Engineer: The target is phosphohexomutase from Bacillaceae, possibly a single domain of it: MYKWDVKGKAVFSFNEQYLLLSVIKGDGILVHSGEQYSLKKGTHLIIPVGLGEFEVDGDCELMVVSHP

The starting nanobody, numbered sequentially along its chain, is: QVQLQESGGGTVQPGGSLKLSCSAAPEITVRYYDMGWFRQAPGQEREFVAGIIRNTGRTYYADSVKGRFTISRDNAMNAVYLQMNSVKAEDTAVYYCAASRNIGILNRPESMDYWGQGTQVTVSS

Predicted structure:
């Protein structure tokens, strides 16, 4: 389990697992392959296996849980 | 033991070019690690320059170097390179190679597991 503070652009990278991502504070945009997803407090996402990496651009705190 | 070894640093004229190399020990198979270049000028924090994502090879750059620097990976040589073109005085720094295979933020130094010892690049006026 990780807590990540994002200010500006951050490139998240992960391996062979899916992630449970929760926005606990602030807001931002998640970007992958040109697709944008709004992030705000209370947003919960499942990041599927094989996505590889994504960007978050914003001012937010994220809770990240990886599942093998 | 040295896990990552940078080379290719030196003095270069403004507007010139320089290529940095990072050779990785066998236990750091560069294809399976996020690899990055960071730099640190005197009195400054270590800042992200360029990164290349494990497996896919997708690349990311700091805004200050976009269009001028190119990161590349050679899996056969187990090496990563930074081609520096159109260099500026602001590029003067010690350049570090870094590697990570954990979940993390590519463009943040605290996410990196391994660091080289650094190579000096000086852009002479």
């Amino acid at each position: 389990m990780y807590k990540w503070d994002v200010k500006g652009k951050a490139v998240f990278s992960f391996n062979e697992q899916y992630l449970l991502l929760s926005v606990i504070k602030g807001d931002g945009i998640l970007v992958h392959s040109g697709e944008q997803y709004s992030l705000k407090k209370g947003t919960h996402l499942i990041i599927p296996v094989g996505l590889g990496e994504f960007e978050v651009d914003g001012d937010c705190e994220l809770m990240v849980v990886s599942h093998p | 033991q040295v896990q990552l070894q940078e080379s290719g640093g030196g003095t270069v004229q403004p507007g010139g070019s320089l290529k940095l190399s990072c050779s990785a020990a066998p236990e750091i198979t560069v294809r399976y690690y996020d690899m990055g270049w960071f730099r640190q000028a005197p009195g400054q924090e270590r800042e992200f320059v360029a990164g290349i994502i494990r497996n896919t090879g997708r690349t990311y750059y700091a805004d200050s170097v976009k269009g001028r620097f190119t990161i590349s990976r050679d899996n056969a040589m187990n090496a990563v390179y930074l081609q520096m073109n159109s260099v500026k005085a602001e590029d003067t720094a010690v350049y570090y190679c870094a590697a990570s295979r954990n979940i993390g933020i590519l463009n943040r130094p605290e996410s990196m597991d391994y660091w080289g010892q650094g190579t000096q690049v000086t852009v002479s006026s």

Analyst: All structures here are predictions, and whether a replacement strengthens, weakens or maintains binding is decided by calculation, not measurement.

Engineer: The first candidate pairs Y60K in the binder's CDR2 loop with L106F in CDR3. How does it fare?

Analyst: It is disfavored by the calculation. Neither it nor the starting design has a reliable placement on the target, so contacts cannot say why. The start remains the incumbent, our best design so far.

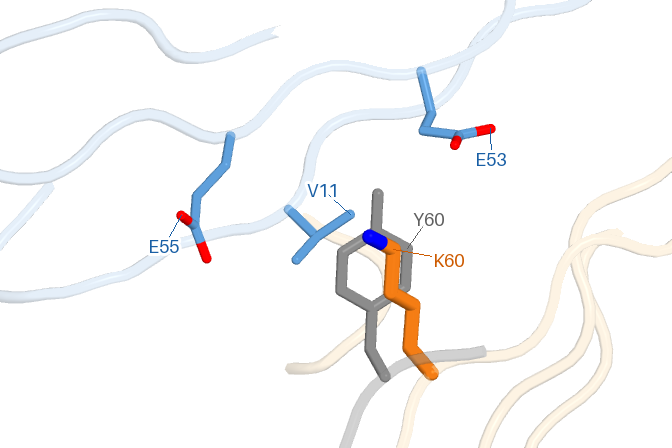
Y60K near target V11, E53 and E55, with the old side chain gray, the new one orange and target residues blue. The close-ups each come from a single predicted structure, whose polar contacts are dashed; the discussion ignores those that don't recur across predictions.

Engineer: What about I53R in CDR2 with N107W in CDR3?

Analyst: The calculation disfavors this pair too. Both side chains grow, but with the binding mode still uncertain, neither can be singled out.

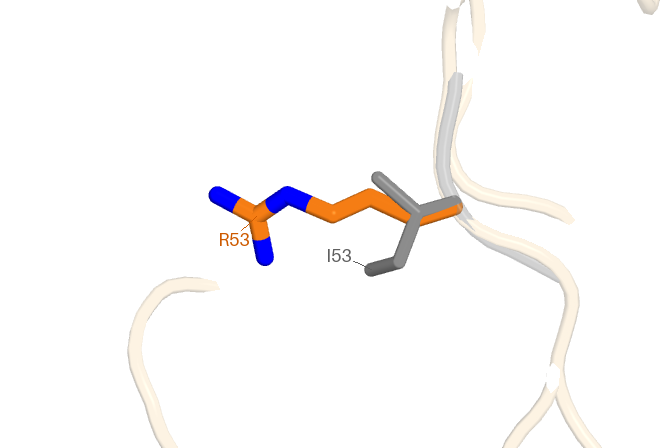
I53R, with the old binder overlaid on the new pose and no target residue near enough to draw.

Engineer: Suppose CDR3 takes I103E, G104S, L106F and R108Y together.

Analyst: That comes out about level with the incumbent, which stays. The placement is still unresolved, and a tie could conceal gains and losses that cancel.

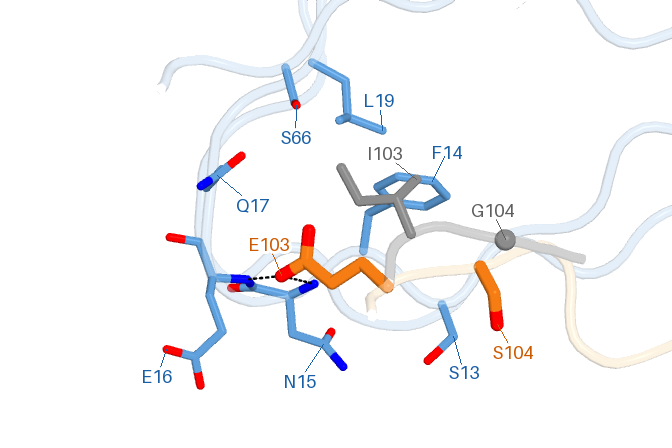
I103E and G104S with target residues including S13, F14, E16 and Q17.

Engineer: And the CDR3 neighbors I105L and L106F?

Analyst: They are disfavored. Both positions stay hydrophobic while changing shape, but there is no trustworthy interface from which to read a cause.

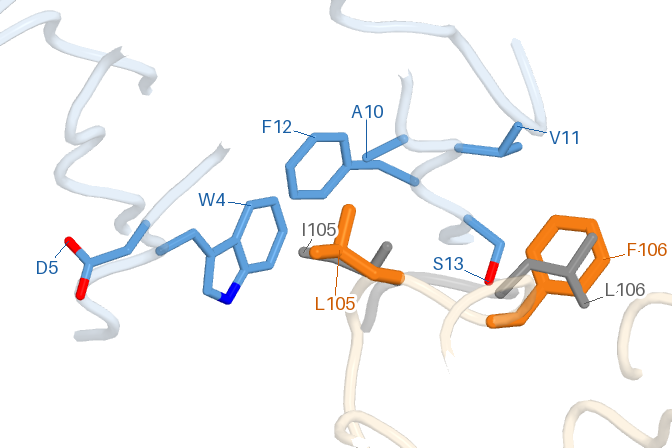
I105L and L106F with target W4, A10, V11 and F12.

Engineer: What does I103G do alone?

Analyst: It is disfavored relative to the start. Glycine removes a hydrophobic side chain and makes a loop more flexible, though without a settled pose I cannot tell whether either matters.

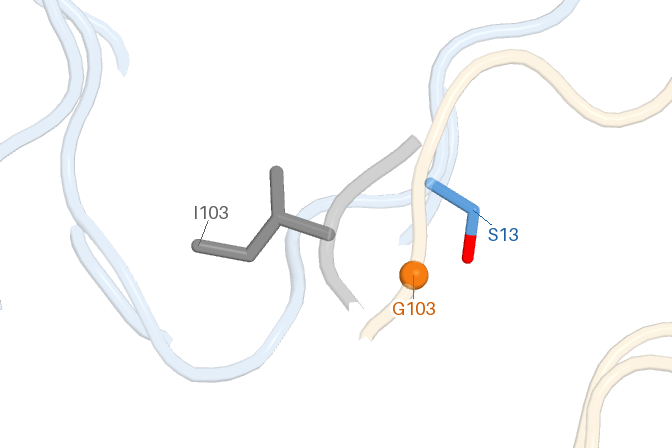
I103G near target S13, with the old binder overlaid on the new pose.

Engineer: Back in CDR2, how does R58H compare?

Analyst: The calculation favors it, and it becomes the incumbent. Where the arginine had no dependable position, binder H58 rests against target E53 and hydrogen-bonds to it. Histidine is shorter and less flexible than arginine, and may present its donor at a better distance from the glutamate's carboxylate.

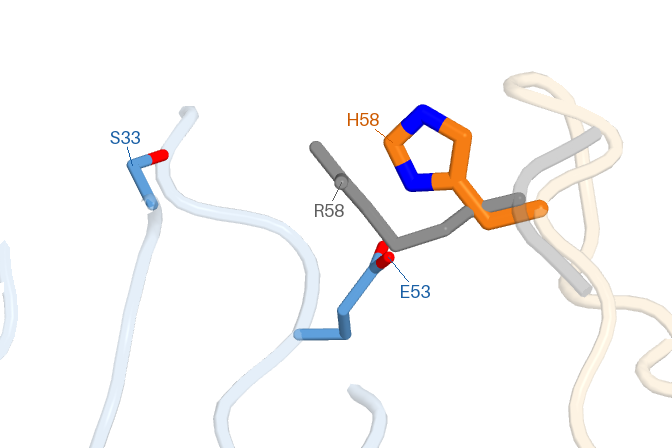
R58H with target S33 and E53.

Engineer: What if that ring becomes phenylalanine, H58F?

Analyst: That is strongly disfavored, and the pose becomes uncertain again. Phenylalanine keeps a flat ring but lacks the nitrogen needed to hydrogen-bond with target E53, which suggests that shape alone is insufficient here.

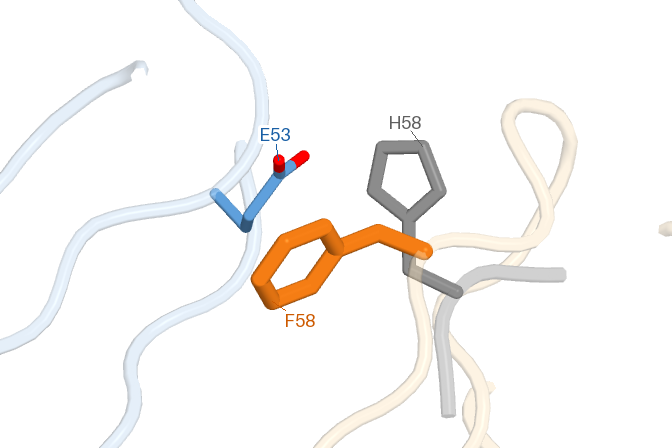
H58F beside target E53.

Engineer: How about two leucines in CDR2, I53L and H58L?

Analyst: The calculation strongly disfavors them. In the incumbent, binder I53 and H58 both lie against target E53, whereas this candidate has no reliable placement. Losing the histidine's hydrogen bond would fit the phenylalanine result, but I53L may contribute as well.

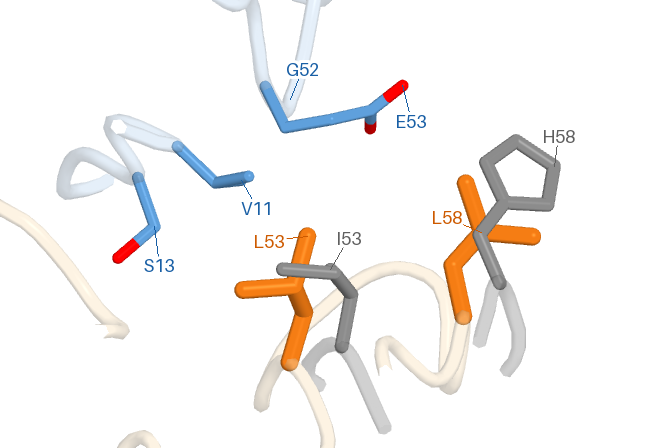
I53L and H58L with target V11, S13, G52 and E53.

Engineer: Take I53A, R54W and Y60S in CDR2, plus I103V in CDR3.

Analyst: This set is heavily disfavored, leaving no dependable pose. All of these binder residues touch the target in the incumbent. I53 leans on target E53, and R54 hydrogen-bonds to S13 and N15. Y60 covers target V11 and E55 and hydrogen-bonds to E53, while I103 meets Y2, F14 and Q17. With so much disturbed, the blame cannot be apportioned.

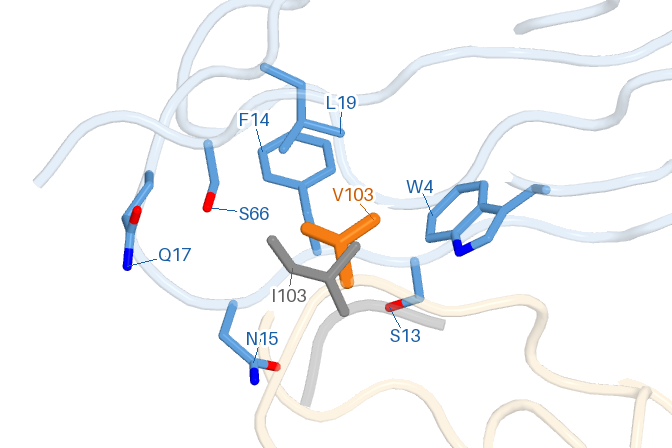
I103V with target residues including W4, F14, Q17 and L19.

Engineer: What happens when I103G is combined with R108Y?

Analyst: The pair is favored, and both replacements are carried forward. Binder R108 hydrogen-bonded to the backbone of target K7 and K9. Y108 bonds to the backbone of D5 and K7, and also lays its ring against W4 and A10. Meanwhile binder G103 only grazes target S13 and F14, and binder R54 loses its bond to N15. Aromatic packing is a plausible source of the gain, but both replacements appeared earlier without benefit in other backgrounds, and neither is isolated here.

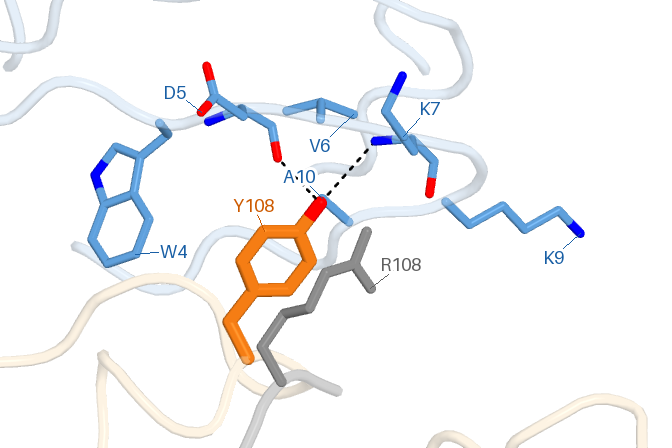
R108Y with target W4, D5, K7, K9 and A10.

Engineer: Histidine can hydrogen-bond to glutamate. What does I53H give?

Analyst: It is disfavored by the calculation. Binder I53 sat against target E53, and with histidine there the placement is no longer secure. The branched, nonpolar side chain may simply fit better; a nearby acid does not guarantee a use for another donor.

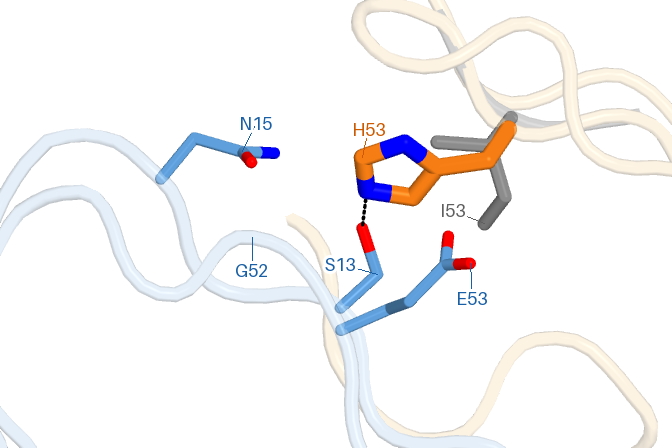
I53H with target S13, N15, G52 and E53.

Engineer: And restoring arginine with H58R, alongside N102D in CDR3?

Analyst: The calculation finds little difference, so the incumbent stands. Binder R58 merely brushes target E53, and both the bond from position 58 and that from binder Y60 to this glutamate disappear. Binder N102 hardly reached target F14 and Q17, whereas D102 makes a backbone hydrogen bond to Q17. The gain may offset the losses, or H58 may matter less in this background.

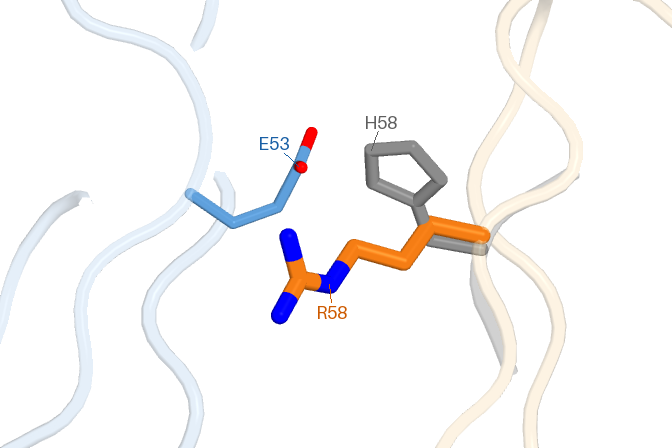
H58R beside target E53.

Engineer: How does Y60H perform by itself?

Analyst: It is favored and becomes the new incumbent. Like the tyrosine, binder H60 lies against target V11 and hydrogen-bonds to E53, although it no longer presses against that glutamate. No contact is added, so the contacts do not explain the gain. Perhaps the smaller ring makes the same bond with less crowding.

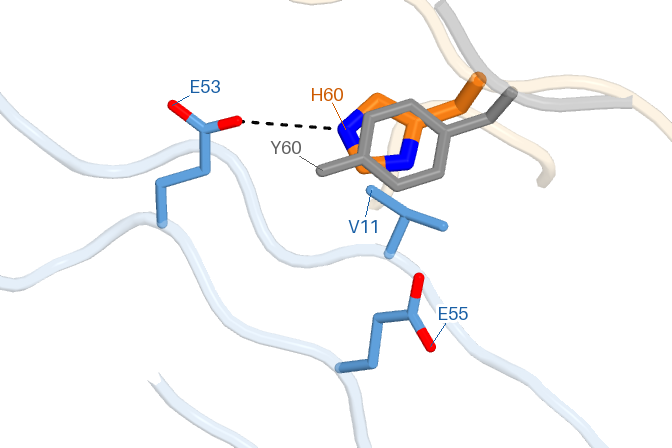
Y60H with target V11, E53 and E55.

Engineer: What comes of R101N, G103F, G104N and P109A, all in CDR3?

Analyst: The calculation favors the set, and the whole of it is kept. Binder G103 only skimmed the target, but F103 nestles against W4, F12, L19 and V64, a hydrophobic group well suited to an aromatic ring, and makes a backbone hydrogen bond to E16. Binder N104 preserves the glycine's backbone pairing with target S13. Binder N101 just reaches target N15, where the arginine had no stable contact, and position 109 stays unengaged.

Elsewhere, binder R54 gains hydrogen bonds to target S13 and N15, while binder H58 stops resting against E53. F103 is a tempting explanation, but no candidate tests it separately.

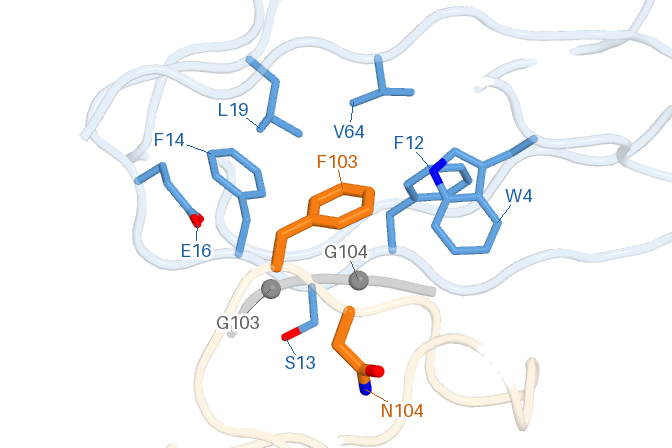
G103F and G104N with target W4, F12, S13, E16, L19 and V64.

Engineer: Consider D34T in CDR1 with N104Y, I105W and S111V in CDR3.

Analyst: They are strongly disfavored, and no reliable pose survives. In the incumbent, binder D34 hydrogen-bonds to target S13 and binder N104 pairs with its backbone. Binder I105 fits against target W4, A10 and F12, and binder S111 against W4. The large rings might overcrowd this surface, but the other replacements could equally be responsible.

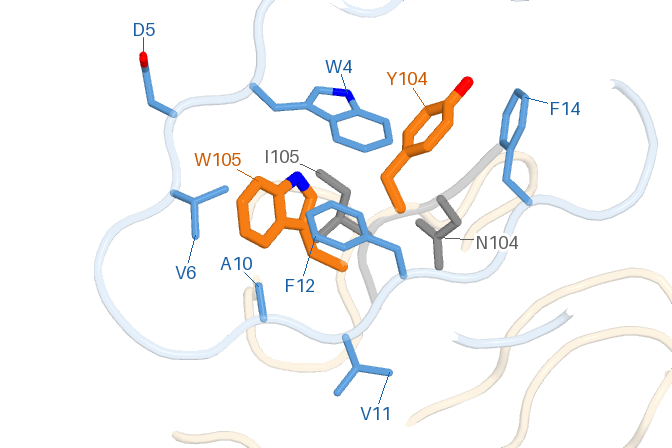
I105W and N104Y with target residues including W4, A10, V11 and F12.

Engineer: What is the effect of R54L?

Analyst: The calculation disfavors it by a wide margin. Binder R54 lay along target S13 and N15 and hydrogen-bonded to both; leucine, with no side-chain donor, scarcely reaches N15. Binder F103 also loses its backbone bond to target E16. New contacts from binder I53, N55 and T56 to target S13, G52 and E53, respectively, apparently do not compensate.

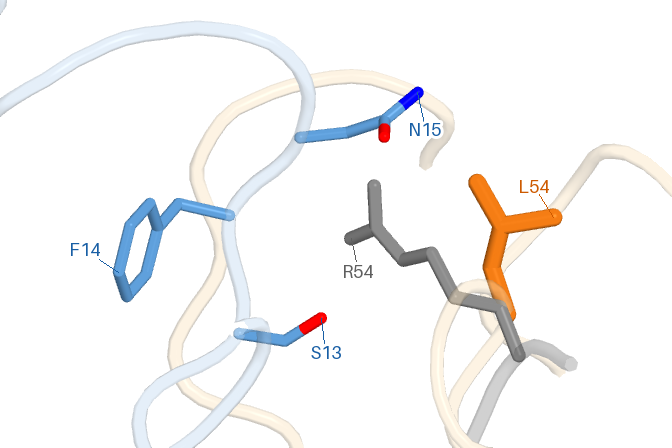
R54L with target S13, F14 and N15.

Engineer: D34E keeps the charge and adds a methylene. How does that go?

Analyst: It is strongly disfavored. Binder E34 retains the hydrogen bond to target S13 and now lies against it, and binder Y108 gains a bond to the backbone of target K7. However, binder R54 loses its bonds to S13 and N15. The longer acid may displace or divert the arginine, so a conservative replacement can keep its own contact while spoiling a neighbor's.

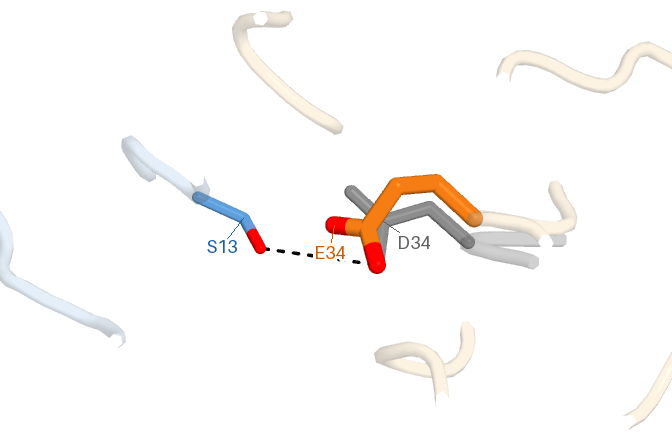
D34E beside target S13.

Engineer: And a small polar residue at 54, R54S?

Analyst: That is also heavily disfavored. Serine makes no lasting contact where arginine held target S13 and N15, and binder F103 again loses its bond to E16, although binder I53 and T56 pick up contacts with target S13 and E53. Together with leucine, this suggests the position needs both reach and hydrogen-bond donors.

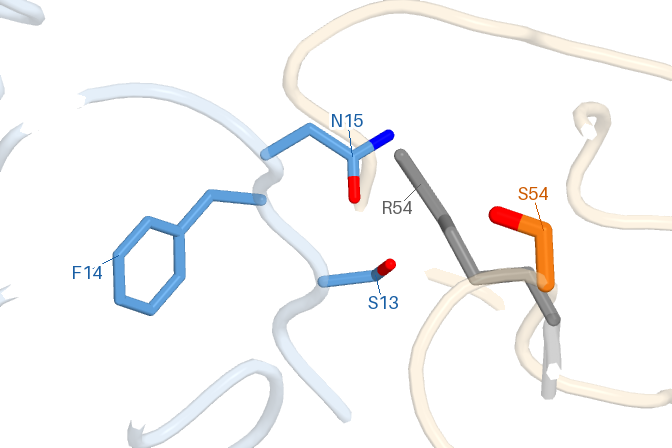
R54S with target S13, F14 and N15.

Engineer: Which design is best overall?

Analyst: The incumbent, which differs from the start by R58H, Y60H, R101N, I103F, G104N, R108Y and P109A. The calculation favors it greatly over the start and predicts its interface with confidence. Its sequence is: QVQLQESGGGTVQPGGSLKLSCSAAPEITVRYYDMGWFRQAPGQEREFVAGIIRNTGHTHYADSVKGRFTISRDNAMNAVYLQMNSVKAEDTAVYYCAASNNFNILNYAESMDYWGQGTQVTVSS

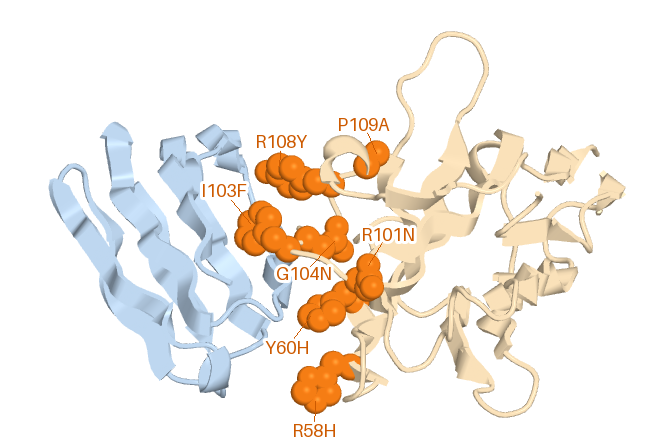
The final complex, with the target pale blue, the binder pale orange and side chains that differ from the start as orange spheres.

Engineer: So what does this target want from a binder?

Analyst: The predictions favor a CDR3 that combines backbone pairing with hydrophobic cover. Binder N104 and L106 pair with the strand backbone at target S13 and V11, while binder N107 and Y108 bond to the target backbone at K9, V11 and D5. Aromatics at binder 103 and 108 and isoleucine at 105 cover the patch around target W4, A10 and F12, with E110 and S111 also touching W4. The support for those aromatics comes only from combined replacements.

Alongside, they favor precisely sized polar residues: a short aspartate at binder 34 for target S13, a long arginine at 54 for S13 and N15, and histidines at 58 and 60 for target E53, with binder 53 left as isoleucine. They argue against lengthening the acid at 34, shortening the arginine at 54, placing histidine at 53, or putting a nonpolar side chain at 58.